Sequential Mutations in a Two-Helix Minibinder Against an Archaeal Archease

The target is an archease domain-containing protein from Nitrosopumilales; the chain modelled here may be one domain of it. Archeases are best known as partners of the RNA ligase RtcB. The binder is a 70-residue minibinder. Both its poses and the verdicts on its variants come from structure prediction; nothing here has been measured.

Target sequence: MSYKFLDHATDAIIEITAKDIKEAFALAAEAEINLTLDQDKVEEKGKMDFNANGKDLRYLLFSWLEEIPFLLITEGFAIKRIEFNIEENDGYTIKATAYGEPLDVQKHNFKVEIKAPTFYDMEIRTNGKVYMRFLLDL

Starting binder sequence: DKKEKRKILAKLKKRYYELKAIENEALEEIDKLKEENKDYKKVEKIVNSIQSIMQILMLILKYLRYNVMQ

Folding the sequences together gives this model.
Amino acid sequence: MSYKFLDHATDAIIEITAKDIKEAFALAAEAEINLTLDQDKVEEKGKMDFNANGKDLRYLLFSWLEEIPFLLITEGFAIKRIEFNIEENDGYTIKATAYGEPLDVQKHNFKVEIKAPTFYDMEIRTNGKVYMRFLLDL
Amino acid sequence: DKKEKRKILAKLKKRYYELKAIENEALEEIDKLKEENKDYKKVEKIVNSIQSIMQILMLILKYLRYNVMQ
Repeated sequence: MSYKFLDHATDAIIEITAKDIKEAFALAAEAEINLTLDQDKVEEKGKMDFNANGKDLRYLLFSWLEEIPFLLITEGFAIKRIEFNIEENDGYTIKATAYGEPLDVQKHNFKVEIKAPTFYDMEIRTNGKVYMRFLLDL
Repeated sequence: DKKEKRKILAKLKKRYYELKAIENEALEEIDKLKEENKDYKKVEKIVNSIQSIMQILMLILKYLRYNVMQ
């Protein structure tokens, strides 16, 4: 007779290479969306506005990464596409609109709930092409 | 009863975003303390507490959304 504890909680580490910061943030959102569900199966039937801000790019990324799971999981809004702008005025702000529809577990093939982003081992490099790495707590 | 649940949902959603704003301010304070080579561990614990409360609010909001839509 035996027992063991199965590891249920996992982390996700995402690594991004992009041509600029806007593309990197778009890819970061796509990573969270596709970790949670199949983005390809989402239809654009409605929209939800949201914002993010931070004094620098790392805090902006953290704020951005908090908003995506809030929409997907807390609001139950499956995201197909995001339109957004990044503004720099003594810090950073993002004004965004998510296009999608109410979450349907079977239609969208819901997979995992993201609990939170972390600052653990977070890296953003902007010399030339953009490199970005972050960890999500699942 | 749906009307009352929607009012509670709106209030709790407002509280979530208020906590997100405080989280941001606390994170900025940590950065300032690091630049000044000062101890930031107490502020770090406050951030962790805020984040825990935000996660609890997300669960409550998810539950209320489900019940409002039924």

The site is mostly helical. Target residues Tyr59, Phe62, Phe70, Ile73 and Thr74 offer a largely apolar surface, bordered by the acids Glu66, Glu67 and Glu75. Strand residue Lys115 and loop residues Lys55, Gly76, Glu113 and Phe119 complete it. In the starting model, binder helix 1 lies along this surface through residues from Lys13 to Asp31, and helix 2 contributes Met58, Leu61, Lys62 and Arg65. Each trial below alters the incumbent, the best design so far.

1. Trial 1 combines Y16R on helix 1 with M58K on helix 2. In the starting design, binder residues Tyr16 and Met58 both pack on target Phe70. The pair is computed to be unfavorable, and the incumbent stays. Neither new side chain is placed with confidence. A likely reason is that two charged groups replace two largely apolar ones beside a phenylalanine.

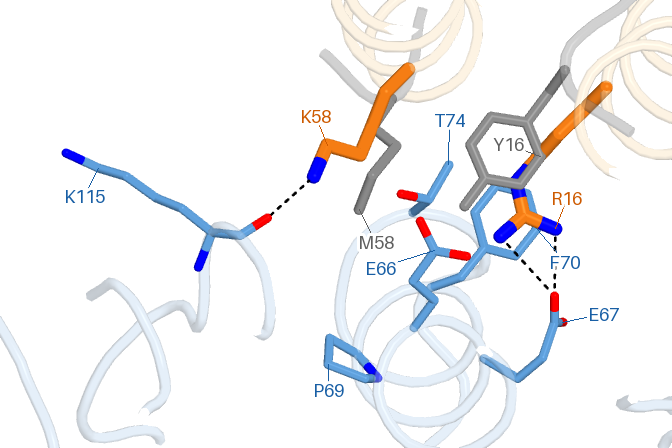
Close-up of Y16R and M58K near target residues Glu66, Glu67, Pro69, Phe70, Thr74 and Lys115, with old side chains in gray, new ones in orange and target residues in blue. Here and below, any dashes link polar atoms that lie close in one sampled model; the text follows the consensus of the predictions, so the two can differ.

2. Trial 2 combines Y16I with R65Y. Binder Tyr16 packs on target Phe70, while Arg65, on helix 2, packs on Glu75 and its side chain hydrogen-bonds to the backbone of Thr74 and Glu75. This combination is also computed to be unfavorable, so the incumbent remains. Both replacements lack a reliable modelled position. Tyrosine cannot supply arginine's positive charge near Glu75, which may contribute, but the two effects cannot be separated.

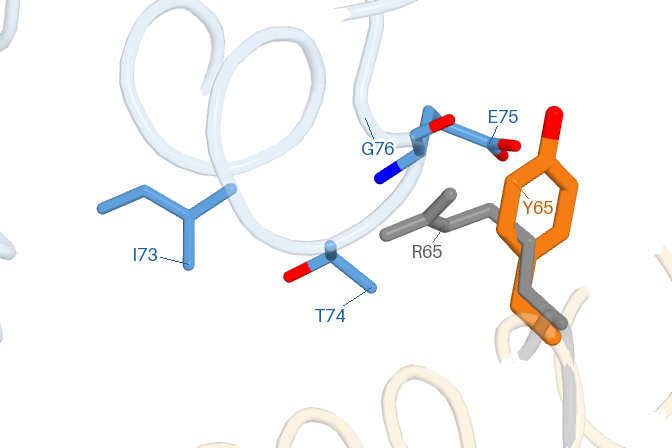
Close-up of R65Y, laid onto the earlier design's pose, near target residues Ile73, Thr74, Glu75 and Gly76.

3. Trial 3 combines E28Q, on helix 1, with M69Q, near the end of the chain. Binder Glu28 packs on target Lys55; Met69 has no lasting contact with the target. The pair is computed to be favorable and becomes the new incumbent. Gln28 still packs on Lys55, and Gln69 remains without a stable contact. The contacts therefore do not explain the gain, nor which mutation supplies it.

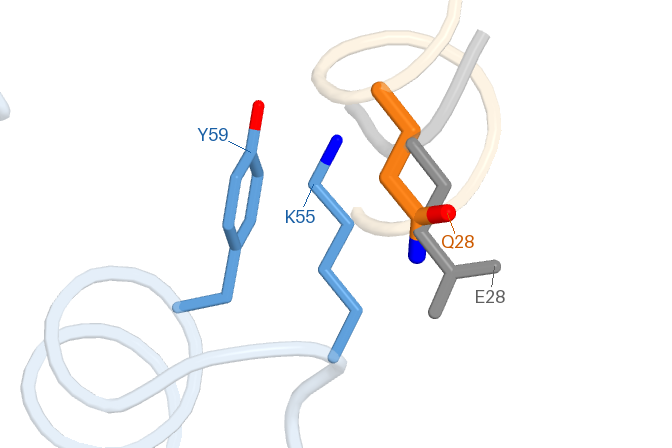
Close-up of E28Q near target residues Lys55 and Tyr59.

4. Trial 4 combines Q28Y with Q55F on helix 2. Binder Gln28 packs on target Lys55, and Gln55 makes only marginal contact with Lys115 and Ala116. The combination is computed to be strongly favorable and is carried forward. Tyr28 now packs on Lys55 and Tyr59, with its backbone hydrogen-bonded to Tyr59, and Phe55 packs on Glu113 and Lys115. Binder Gln51 gains contacts with Ala116 and Pro117, although Lys20 and Asn24 lose some of theirs. Larger aromatic side chains plausibly cover more surface, but the credit is shared.

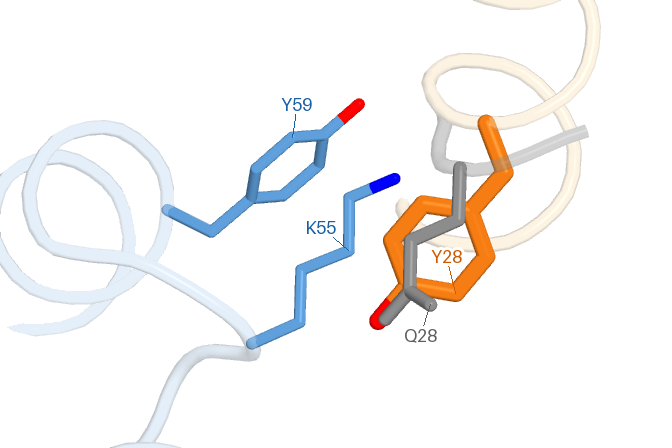
Close-up of Q28Y near target residues Lys55 and Tyr59.

5. Trial 5 combines M58S with R65Y. In the new incumbent, binder Met58 packs on target Pro69, Phe70 and Ile73, and its backbone hydrogen-bonds to Thr74; Arg65 packs on Glu75. The pair is computed to be strongly unfavorable and is dropped. Neither new residue settles into a trustworthy position. Serine is small and polar, so it probably fills the apolar patch poorly, though R65Y may share the blame.

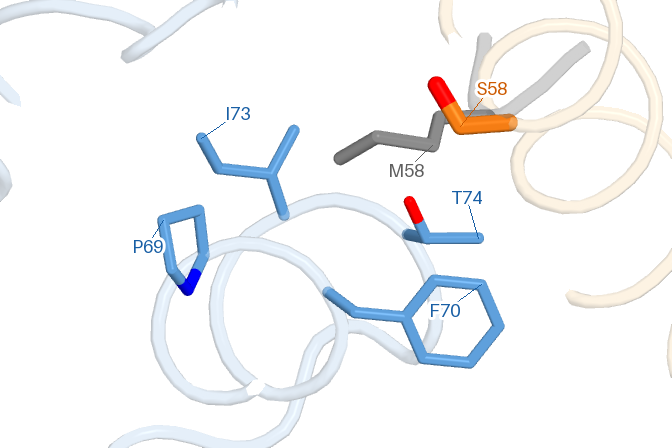
Close-up of M58S near target residues Pro69, Phe70, Ile73 and Thr74.

6. Trial 6 makes R65D alone. Binder Arg65 packs on target Glu75. The mutation is computed to be unfavorable, leaving the incumbent in place. Asp65 keeps no stable contact with the target, and Lys13 loses its packing on Phe70, while the Lys20 side chain gains a hydrogen bond to the backbone of Ser63. The likely reason is charge: an acid now sits where a base faced Glu75.

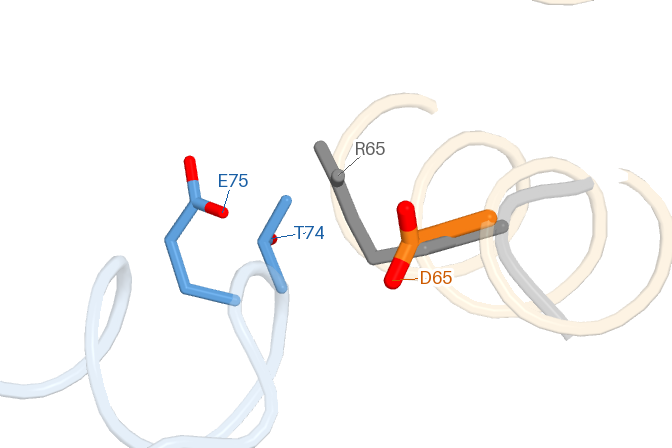
Close-up of R65D near target residues Thr74 and Glu75.

7. Trial 7 makes K13F alone, on helix 1. Binder Lys13 packs on target Phe70 and forms a salt bridge with Glu75. This mutation is computed to be strongly unfavorable, and the incumbent is unchanged. Phe13 has no dependable modelled placement. Phenylalanine could in principle suit Phe70, but it cannot pair with Glu75, and that lost charge is the likelier problem.

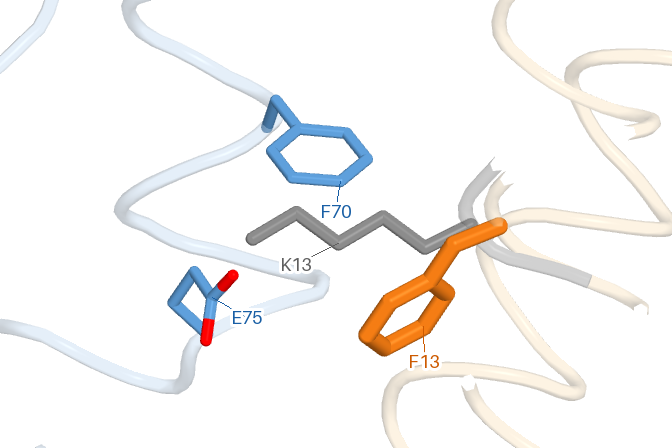
Close-up of K13F, laid onto the earlier design's pose, near target residues Phe70 and Glu75.

8. Trial 8 combines K20A with F55Y. Binder Lys20, on helix 1, packs on target Glu66 and forms salt bridges with Glu66 and Glu67; Phe55 packs on Glu113 and Lys115. The pair is computed to be strongly unfavorable and goes no further. Ala20 has no stable contact, whereas Tyr55 still packs on Lys115 and hydrogen-bonds to Glu113. Binder Asp31 also gains a salt bridge with target Arg58. Loss of the charge at position 20 is a plausible cause, but F55Y is not cleared.

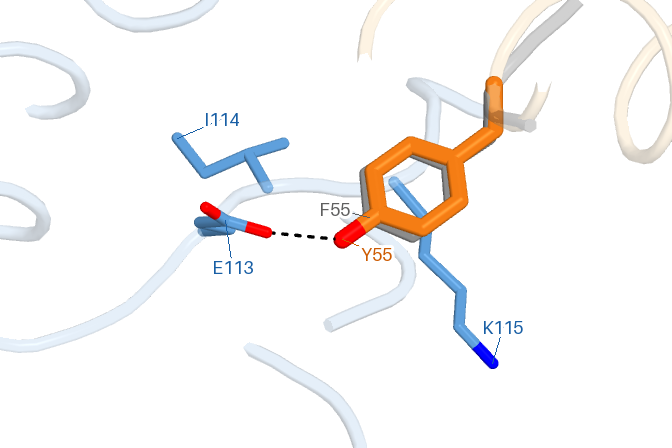
Close-up of F55Y near target residues Glu113, Ile114 and Lys115.

9. Trial 9 makes E23Y alone, on helix 1. Binder Glu23 packs on target Phe62 but lies close to Glu66, which carries the same charge. The mutation is computed to be strongly unfavorable, so Glu23 stays in the incumbent. Tyr23 cannot be positioned with confidence. Removing the like charge is evidently not enough here, and the contacts offer no clear reason.

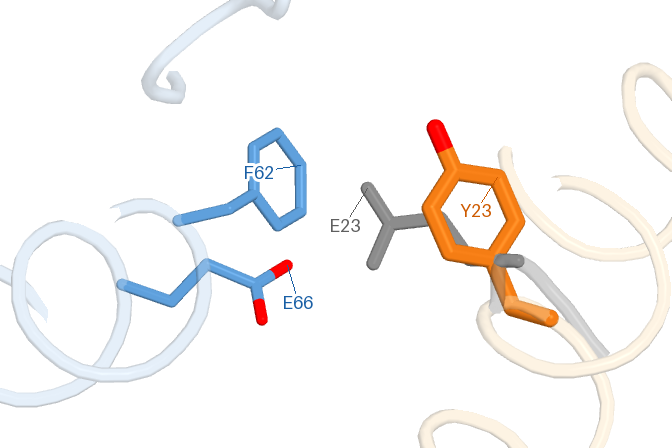
Close-up of E23Y near target residues Phe62 and Glu66.

10. Trial 10 combines K13E with F55V. Binder Lys13 packs on target Phe70 and pairs with Glu75, while Phe55 packs on Glu113 and Lys115. Together the mutations are computed to be strongly unfavorable, and the incumbent holds. Neither replacement has a confident position. K13E would set an acid near Glu75, and valine is smaller than phenylalanine; either change could contribute.

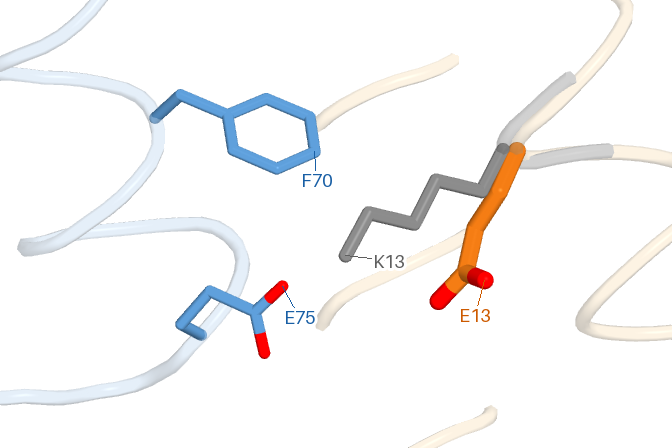
Close-up of K13E, laid onto the earlier design's pose, near target residues Phe70 and Glu75.

11. Trial 11 makes E23R alone. Binder Glu23 packs on target Phe62 with its like charge near Glu66. The mutation is computed to be favorable, and Arg23 enters the new incumbent. Arg23 keeps the packing on Phe62 and forms a salt bridge with Glu66, an attraction that probably accounts for the gain. It comes despite lost contacts from Leu27 to Phe62 and from Gln51 to Ala116 and Pro117.

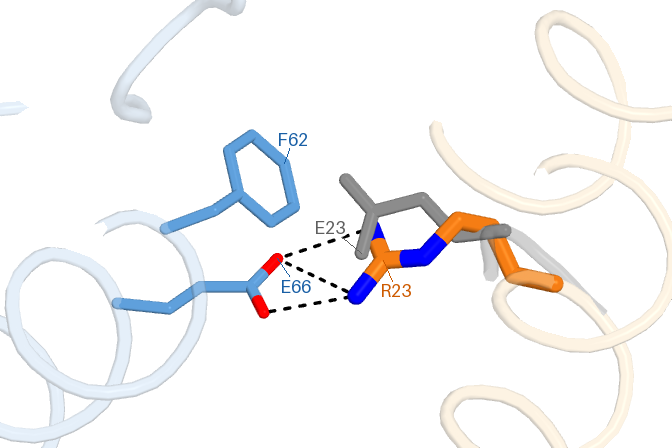
Close-up of E23R near target residues Phe62 and Glu66.

12. Trial 12 combines R23E with F55Y. Binder Arg23 packs on target Phe62 and pairs with Glu66; Phe55 packs on Lys115. The pair is computed to be strongly unfavorable and is not kept. Glu23 still packs on Phe62 but again brings like charge near Glu66, a probable part of the loss. Tyr55 still packs on Lys115, so its own share is unclear.

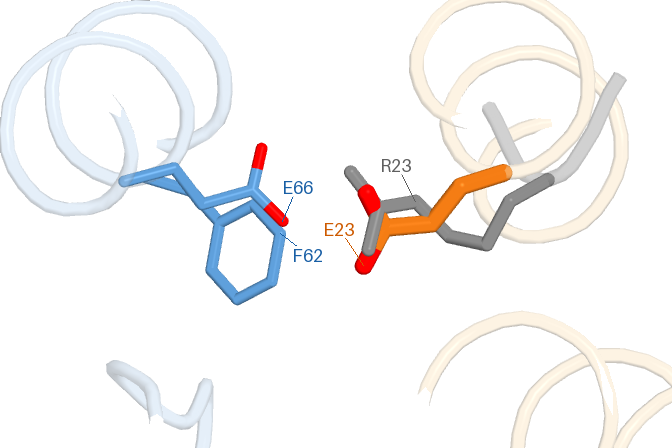
Close-up of R23E near target residues Phe62 and Glu66.

13. Trial 13 combines Y16W with Y17R, neighbors on helix 1. Binder Tyr16 packs on target Phe70; Tyr17 packs on Glu67 and Phe70 and hydrogen-bonds to Glu67. The combination is computed to be unfavorable, and the incumbent stands. Yet Trp16 and Arg17 both pack on Phe70, Arg17 forms a salt bridge with Glu67, and Lys20 gains hydrogen bonds to Ser63. These contacts do not explain the loss.

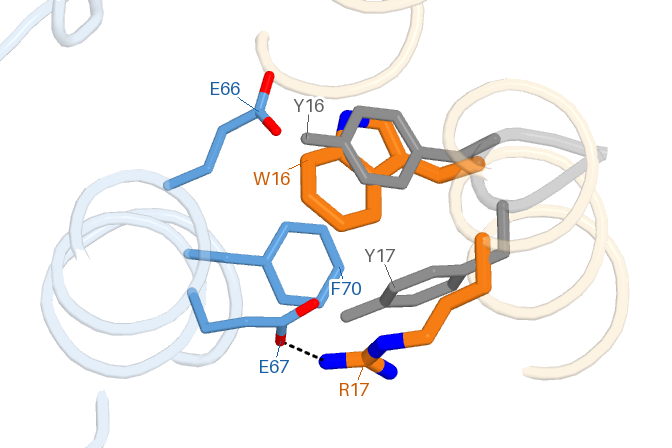
Close-up of Y16W and Y17R near target residues Glu66, Glu67 and Phe70.

14. Trial 14 combines R23Q with R65L. Binder Arg23 packs on target Phe62 and pairs with Glu66; Arg65 packs on Glu75 and its side chain hydrogen-bonds to the backbone of Thr74 and Glu75. The pair is computed to be strongly unfavorable and is set aside. Gln23 keeps the packing and hydrogen-bonds to Glu66, while Leu65 keeps only the packing on Glu75. Losing two positive charges beside acids is the likely reason, with the shares unresolved.

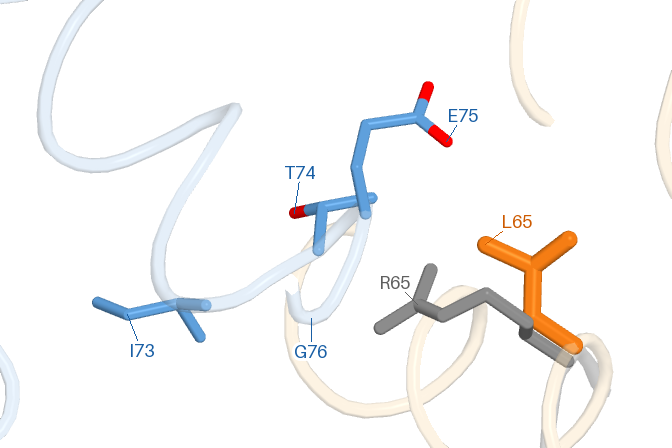
Close-up of R65L near target residues Ile73, Thr74, Glu75 and Gly76.

15. Trial 15 combines R23Y with F55V. Binder Arg23 packs on target Phe62 and pairs with Glu66, and Phe55 packs on Lys115. The result is computed to be strongly unfavorable, and the incumbent persists. Neither new side chain is confidently placed. Tyrosine cannot replace the salt bridge to Glu66, a likely factor, though F55V may add to the loss.

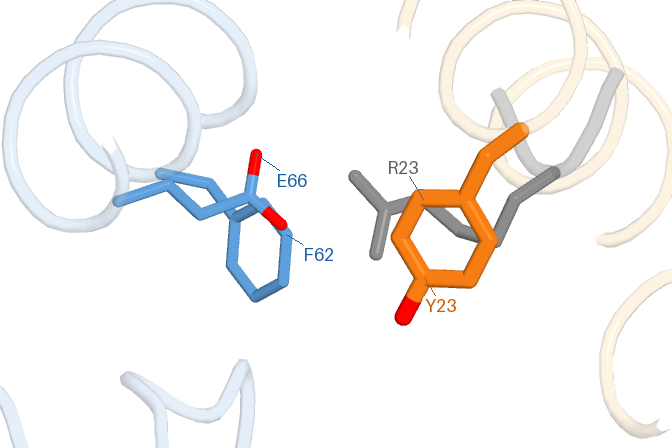
Close-up of R23Y near target residues Phe62 and Glu66.

16. Trial 16 makes K62R alone, on helix 2. Binder Lys62 packs on target Ile73 and forms a salt bridge with Glu113. The mutation is computed to be neutral, and the incumbent keeps Lys62. Arg62 reproduces both contacts, which fits a swap of one positively charged side chain for another.

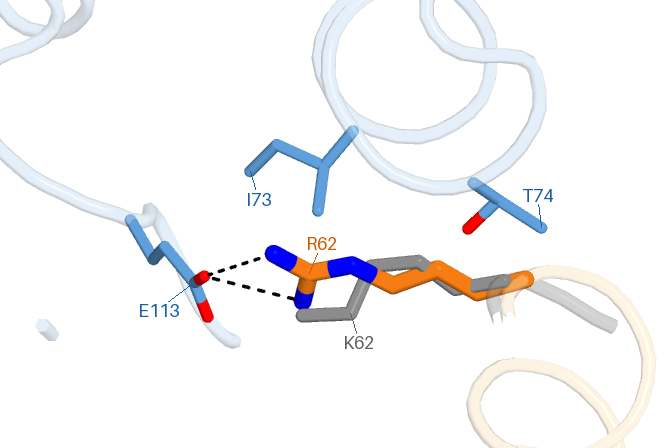
Close-up of K62R near target residues Ile73, Thr74 and Glu113.

The best design overall is the incumbent set in trial 11. Relative to the start it carries E23R, E28Y, Q55F and M69Q, and it is computed to be strongly favorable against that start.

Final binder sequence: DKKEKRKILAKLKKRYYELKAIRNEALYEIDKLKEENKDYKKVEKIVNSIQSIMFILMLILKYLRYNVQQ

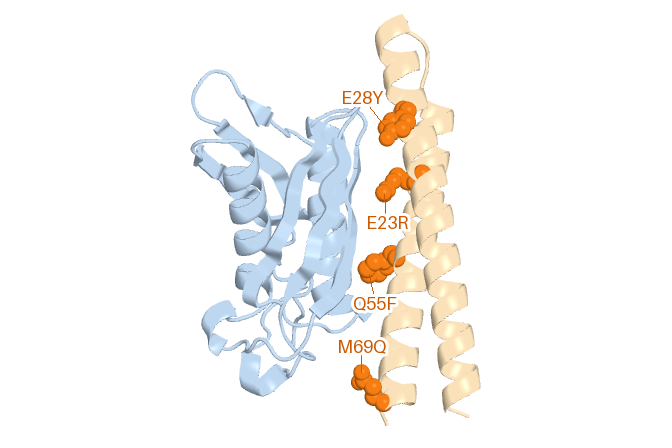
The whole final complex, with the target in pale blue, the binder in pale orange and the side chains that differ from the start as orange spheres.

For this target, the predictions favor positive charge facing the acidic border. The clearest evidence is at binder position 23, where arginine beside Glu66 improves on glutamate in a single mutation, and tyrosine alone fails. Position 13 favors lysine, near Phe70 and Glu75; phenylalanine alone is strongly unfavorable. Position 65 favors arginine, near Thr74 and Glu75; aspartate alone is unfavorable. Lysine at position 20 appears useful near Glu66 and Glu67, but its only replacement is tested in a pair. At position 62, lysine and arginine serve equally well near Glu113.

The apolar patch seems to call for a different chemistry. Met58 and Tyr16 cover Phe70, and every combination replacing either one is unfavorable, though none isolates a single position. Aromatic residues at positions 28 and 55, near Lys55, Tyr59 and Lys115, arrive together in a strongly favorable pair, so their separate worth is unknown. Tyrosine and valine at position 55 appear only in losing pairs.

The predictions advise against acids facing Glu66 or Glu75, and against trading a salt-bridging base for an uncharged side chain, even an aromatic one. Retained contacts alone are no guarantee, as the paired mutations at positions 16 and 17 show.